# Designing a minibinder for the ribonuclease P protein component of Thermicanus

Target sequence: MRIHRLKKSKDFSLTLKRGRSIADSSLVIYYKKNEESIPFRVGFSVGKKVGKAVERNYYKRILREMMRKYSLRIKNGYDLVIIARVGVREKGYQEIENSLLKLLKKASLLKGDFMV

Starting binder: NILAEFAEEAADPIEFLYYLRKYIRRQIALNGGRDPDRIERKYERMAEPIVKQFEKEEEEEEQ

Structure prediction before any mutation:
């Protein structure tokens, strides 16, 4: 299933300006309620300090795949921006996935009784 | 031009907007927290052509 991407810079800006944020050493999630975002919309960013373009594309790809994998478990009615920080370089795939799920849970973005 | 520097430093439009938001917050703080909407609008207007260029590039990449 294809995830719905945040595409317009106005929506990125509103999410960063008016949304709440939660972070750990590897990821930041900004999120803002938007009842029209059904399903949720998500944008991805990997900071330039994380690595060269090939490395940044790798992290974007795995984060996109993780969000697609869990898309049915994520609450609708939100615009999300996920930013990979330099700390992703210290983590393997499963550690990044665990960070993503932990942050989503802490932000109350997971549906119902979904367990990490 | 500081905004042009942010555009060159950013890997993508989200990172540019992240830098822009931090810079705006700093400018408001340097003004004692006064005129936040005016300061925001000033820099958002200056950034508009850069943002539009990022949007055009994103559309071209999705074809």
């Amino acid at each position: 299933m294809r995830i719905h991407r945040l595409k317009k810079s106005k929506d990125f800006s509103l999410t960063l300006k008016r949304g709440r944020s939660i972070a750990d050493s590897s990821l930041v999630i900004y999120y803002k309620k938007n009842e029209e975002s059904i399903p949720f919309r998500v944008g991805f960013s990997v900071g330039k300090k994380v690595g060269k373009a090939v490395e940044r594309n790798y992290y974007k790809r795995i984060l996109r795949e993780m969000m697609r994998k869990y898309s049915l478990r994520i609450k609708n009615g939100y615009d999300l921006v996920i930013i990979a920080r330099v700390g992703v370089r210290e983590k393997g795939y499963q550690e990044i996935e665990n960070s993503l799920l932990k942050l989503l849970k802490k932000a109350s973005l997971l549906k119902g009784d979904f367990m990490v | 031009n500081i905004l042009a520097e942010f555009a060159e430093e950013a890997a993508d439009p989200i990172e540019f907007l992240y830098y822009l938001r931090k810079y705006i917050r700093r400018q408001i703080a340097l003004n004692g927290g006064r005129d936040p909407d005016r300061i925001e609008r000033k820099y958002e207007r200056m950034a508009e052509p850069i943002v539009k260029q990022f949007e055009k590039e994103e559309e071209e990449e999705e074809q």

All structures and binding effects described here are computed estimates, untested by experiment.

## The hydrophobic patch and its surroundings

The binder's Ile14, in helix 2, rests against the target's Phe12, Gly43, Phe44, Ser45, Val81 and Ile83. Its Glu55, in helix 3, hydrogen-bonds to the backbone of the target's Ser9. If I14F and E55D were the only differences from the starting design, our reference, would predicted binding remain the same? No, it would decrease. The variant cannot be placed reliably on the target. Phenylalanine may crowd the patch, or the shorter aspartate may fall short of Ser9.

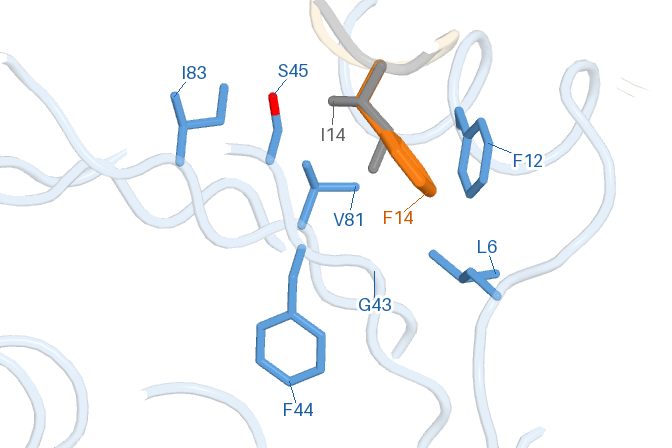
I14F on the reference pose near the target's Phe12, Val81 and Ile83, with the old side chain gray, the new one orange and target residues blue. Here and below, any dashes link polar atoms that lie close in one sampled model; the text follows the consensus of the predictions, so the two can differ.

Could I14S and E55L, at the same two contacts, cost the binder some of its grip? Yes, the modelled grip loosens, and the pose is again uncertain. Serine probably leaves the hydrophobic patch underfilled, while leucine's side chain cannot hydrogen-bond.

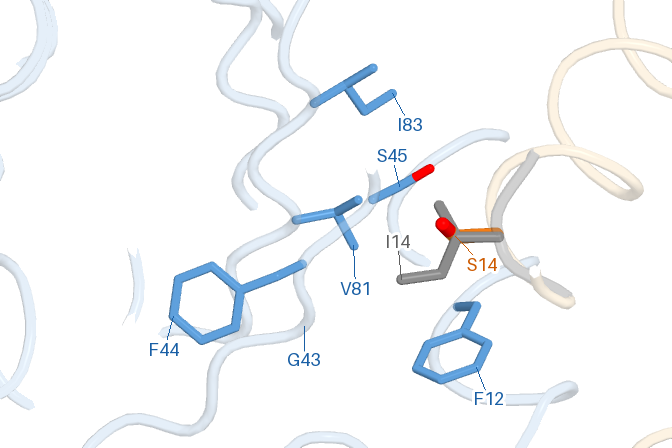
I14S on the reference pose, beside the target's Phe12, Val81 and Ile83.

The binder's Glu8, in helix 1, makes a backbone hydrogen bond to the target's Lys48, and its Glu62, in helix 3, forms a salt bridge with the target's Lys7. Do E8W and E62Y improve binding? No, it is predicted to worsen, with no dependable pose. Losing two negative charges may weaken attraction to this basic target.

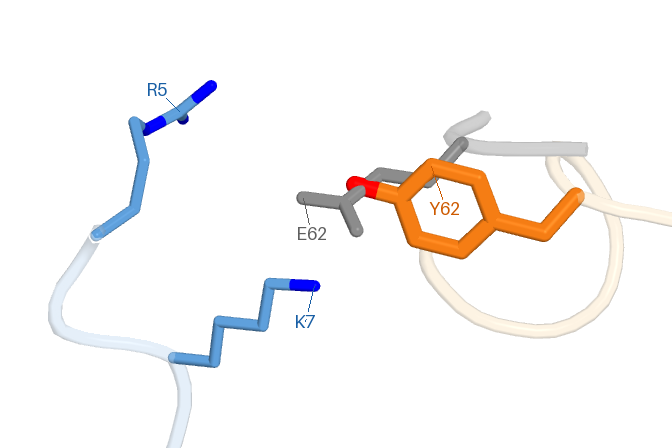
E62Y on the reference pose, near the target's Arg5 and Lys7.

In helix 3, the binder's Glu44 pairs with the target's Lys17, while Glu55 holds the target's Ser9. With E44I and E55A, would computed binding stay the same? No, it would fall, and the placement is unclear. Neither new side chain can make polar bonds, so either replacement could be responsible.

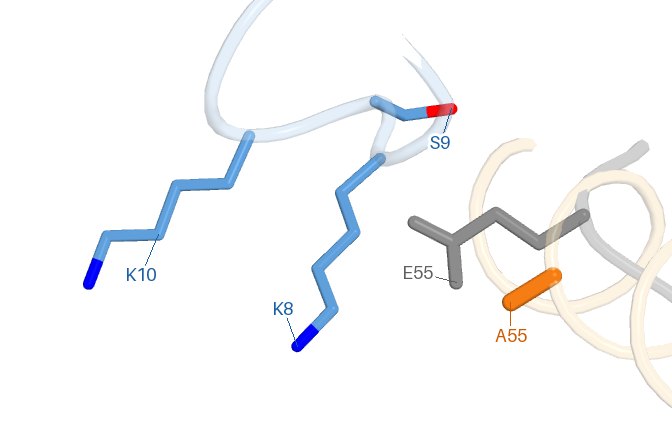
E55A on the reference pose, near the target's Lys8, Ser9 and Lys10.

The binder's Pro13 leans on the target's Phe12, next to Ile14 in its patch. Could P13L and I14E weaken the hold? Yes, a weaker hold is predicted, without a settled pose. Burying a charge among hydrophobic residues is likely costly, though Leu13 may contribute.

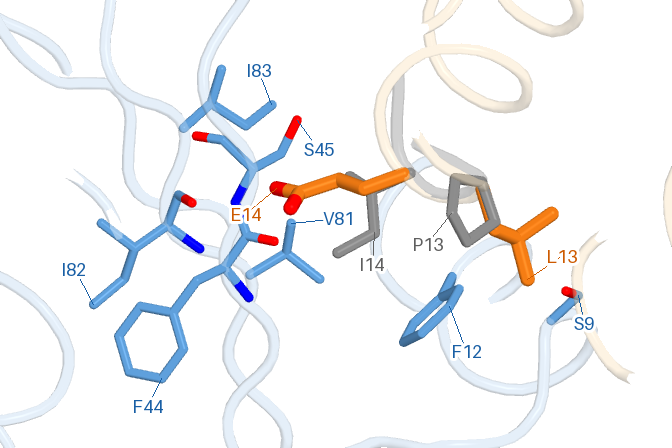
P13L and I14E on the reference pose, near the target's Phe12, Val81 and Ile83.

One turn beyond Ile14, the binder's Leu17 meets the target's Ser9, Phe12 and Ser13. Do I14M and L17M make a better binder? No, the model favors the reference and leaves this variant's position in doubt. Methionine keeps both sites hydrophobic, so its shape or flexibility may be the problem.

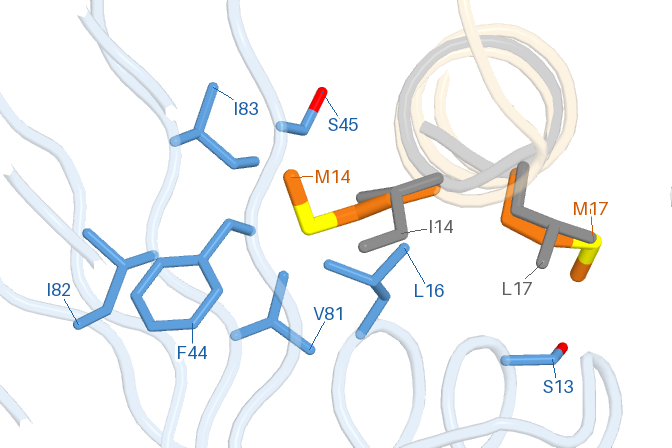
I14M and L17M on the reference pose, near the target's Ser13, Leu16, Val81 and Ile83.

The binder's loop residue Ala11 nestles against the target's Lys48 and Arg56. Its Glu15, in helix 2, touches the target's Gly47 and hydrogen-bonds to the Lys48 backbone. Would A11Q and E15F leave predicted binding unchanged? No, it would drop, and no trustworthy pose emerges. Glutamine may be too large here, and phenylalanine cannot keep glutamate's bond.

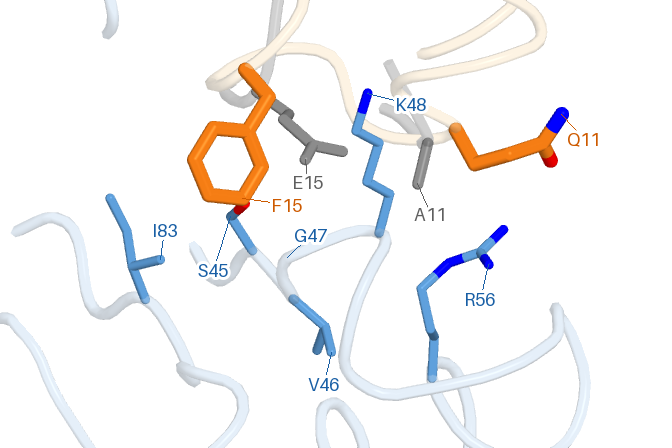
E15F and A11Q near the target's Gly47, Lys48 and Arg56.

## The target's helix around Ser13

The binder's Leu17 lies against the target's two serines and Phe12, while its Arg21, also in helix 2, presses on the target's similarly charged Lys17. Could L17Q and R21Y cost some grip? No, the predicted grip tightens greatly, and this becomes the reference.

Gln17 hydrogen-bonds to the target's Ser9 and Ser13 while still touching Phe12, and Tyr21 lies against the target's Leu16 and Lys17. The binder's Glu40 gains a salt bridge to the target's Arg18. Meanwhile, the binder's Asp12 loses its bridge to the target's Lys60, and Ile14 loses contact with Phe44 and Val81. Satisfying the serines and removing a repulsion probably outweigh these losses, though the two replacements share the credit.

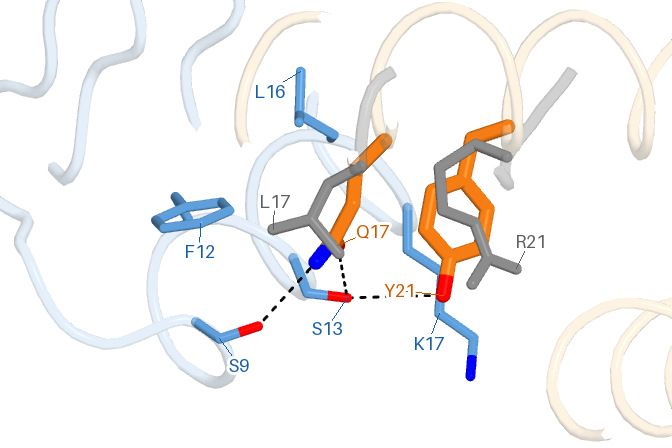
L17Q and R21Y beside the target's Ser9, Phe12, Ser13, Leu16 and Lys17.

## The rim and the start of helix 2

The binder's Glu9, in helix 1, only grazes the target's Lys48, and its Asp37, in helix 3, has no lasting target contact. Do E9Q and D37E help? Yes, predicted binding goes up, and both join the reference. Gln9 still grazes Lys48 and Glu37 finds no steady partner, so contacts do not explain the gain.

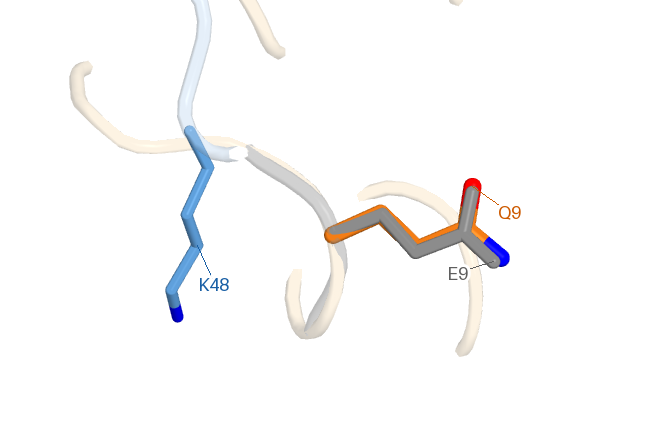
E9Q near the target's Lys48.

The binder's Pro13 still touches the target's Phe12, and Glu15 still bonds to the target's Lys48 backbone. With P13R and E15Y, would computed binding remain the same? No, it would decrease.

Arg13 hydrogen-bonds to the target's Ser9. Tyr15 spreads over the target's Ser45, Val46, Gly47 and Ile83, with a backbone hydrogen bond to Ser45, and the Asp12 bridge to Lys60 returns. However, the Lys48 bond disappears, Ile14 leaves the target's Gly43 and Ile83, and Gln17 loses its bond to Ser9. The larger side chains seem to displace more valuable contacts.

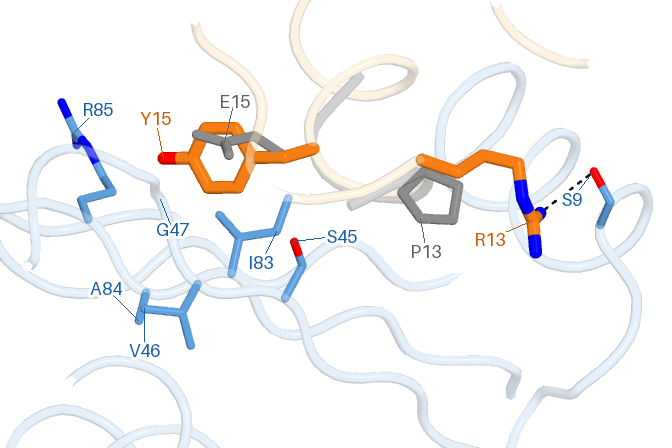
E15Y and P13R near the target's Ser9, Ser45, Val46, Gly47 and Ile83.

The binder's loop residue Asp12 hydrogen-bonds to the target's Ser45, while its Lys22, in helix 2, just brushes the target's Tyr30. Could D12L and K22I loosen the grip? Yes, the modelled grip loosens sharply, leaving no clear pose. Leucine cannot replace aspartate's polar bond, a plausible cause, although Ile22 may also matter.

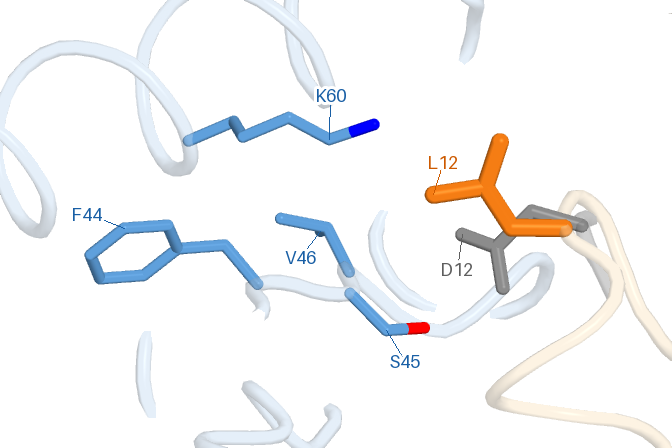
D12L on the reference pose, near the target's Ser45 and Lys60.

The binder's Gln9 makes only glancing contact with the target's Lys48. Does Q9W alone improve binding? No, it is expected to bind worse. Tryptophan makes the same slight contact, so the interface offers no clear reason.

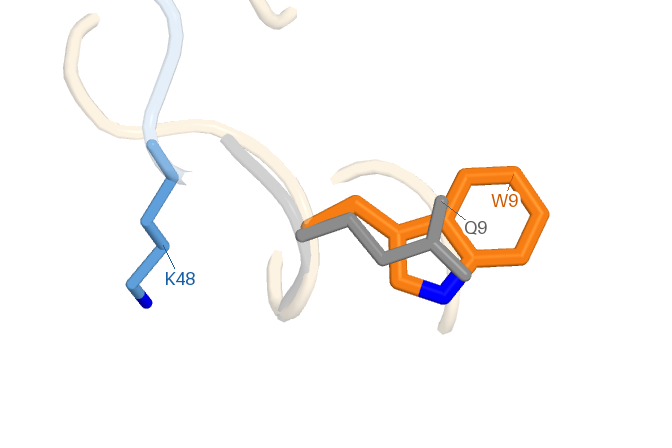
Q9W near the target's Lys48.

## Along helices 2 and 3 and the nearby loop

The binder's Tyr21 covers the target's Leu16 and Lys17, and its Val51, in helix 3, skims the target's Ser9. Would Y21F and V51A leave predicted binding as it is? No, it would fall steeply, with the placement unresolved. The tyrosine hydroxyl may matter, or the smaller alanine may weaken the binder's own packing.

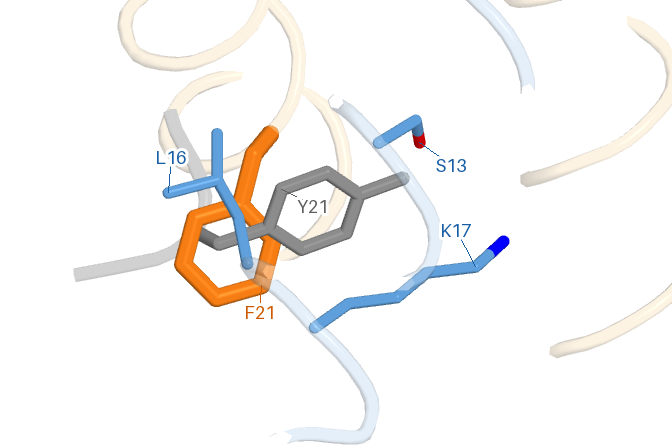
Y21F beside the target's Ser13, Leu16 and Lys17.

Could P13G alone, removing the ring that touches the target's Phe12, cost some grip? No, the computed grip tightens, giving a new reference. Gly13 hardly reaches Phe12, but the binder's Tyr21 gains a hydrogen bond to the target's Ser13. Less bulk or a freer backbone may let helix 2 settle better.

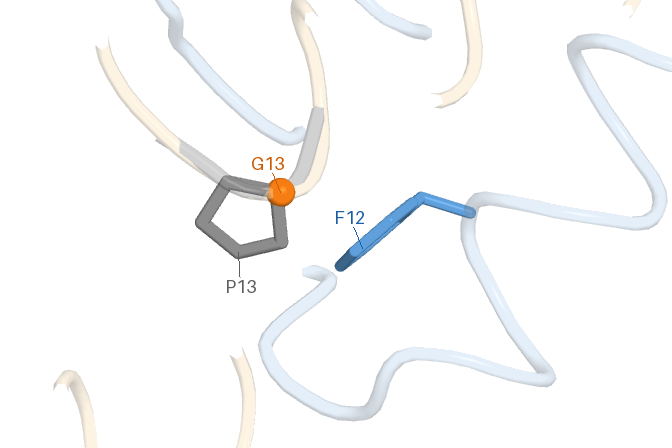
P13G beside the target's Phe12.

In the binder's loop, Ala10 lightly touches the target's Lys48, and Ala11 fits against Lys48 and Arg56. Do A10M and A11D strengthen binding? No, it is predicted to be much worse, and the pose is unreliable. Aspartate might seem suited to these basic neighbors, but, as with glutamine earlier, there may be too little room. Met10 could also be at fault.

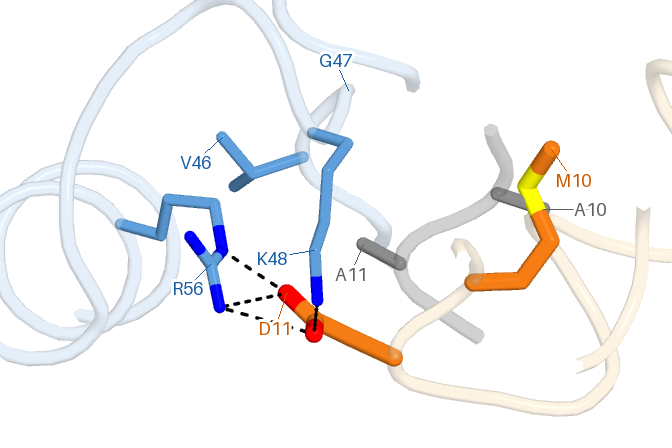
A11D and A10M near the target's Lys48 and Arg56.

The binder's Glu40, in helix 3, forms salt bridges with the target's Lys17 and Arg18. If E40K were the only difference, would predicted binding remain the same? No, it would decrease greatly. Lys40 scarcely reaches Lys17, both bridges vanish, and the binder's Arg25 loses its hydrogen bond to the target's Tyr30. Reversing the charge probably turns attraction into repulsion.

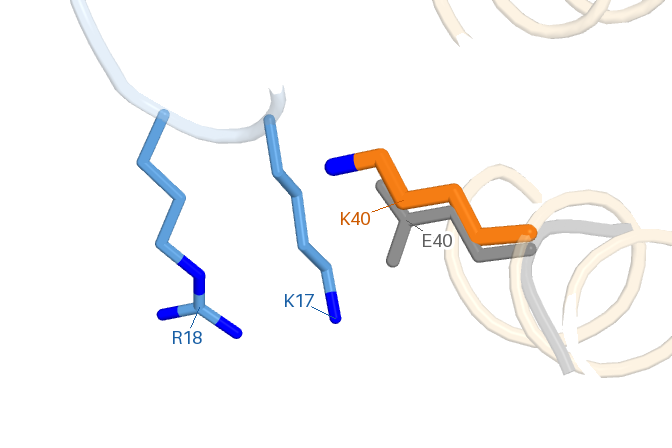
E40K near the target's Lys17 and Arg18.

## What this target wants

The best design carries E9Q, P13G, L17Q, R21Y and D37E. It is predicted to bind far better than the start, with a well-defined interface.

Final binder: NILAEFAEQAADGIEFQYYLYKYIRRQIALNGGRDPERIERKYERMAEPIVKQFEKEEEEEEQ

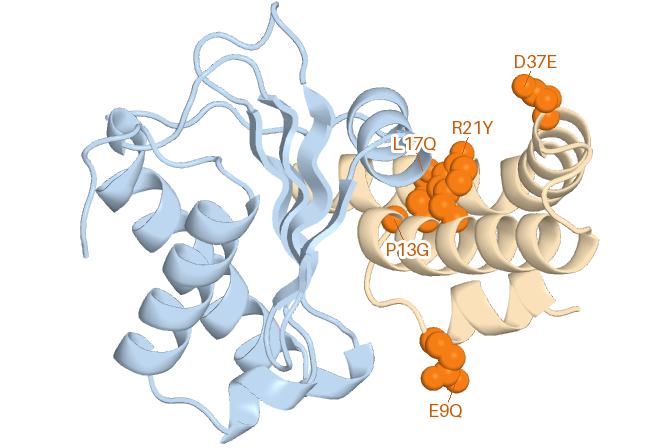
The final complex, with the target pale blue, the binder pale orange and side chains that differ from the start as orange spheres.

The predictions favor a hydrophobic center ringed by polar partners. Helix 2 carries the center, with Ile14 on the target's Phe12 and Ile83, and Tyr18 on its Val28, Tyr30 and Ile83. Alongside, the binder's Gln17 and Tyr21 hydrogen-bond to the target's serines, and Arg25 bonds to its Tyr30 and the backbone of Leu16 and Lys17. Glycine suits binder position 13, and a small alanine appears to suit position 11.

Around this center, the models favor acidic binder residues: Asp12 for the target's Ser45 and Lys60, Glu15 for its Lys48 backbone, Glu55 for Ser9, and Glu40 and Glu44 for Lys17, with Glu40 also reaching Arg18.

They argue against positive charge facing the target's Lys17 and Arg18, and against tryptophan at binder position 9. Replacing Ile14, enlarging Ala11 or trading interface acids for hydrophobic residues also looks unfavorable, though that evidence comes only from paired replacements.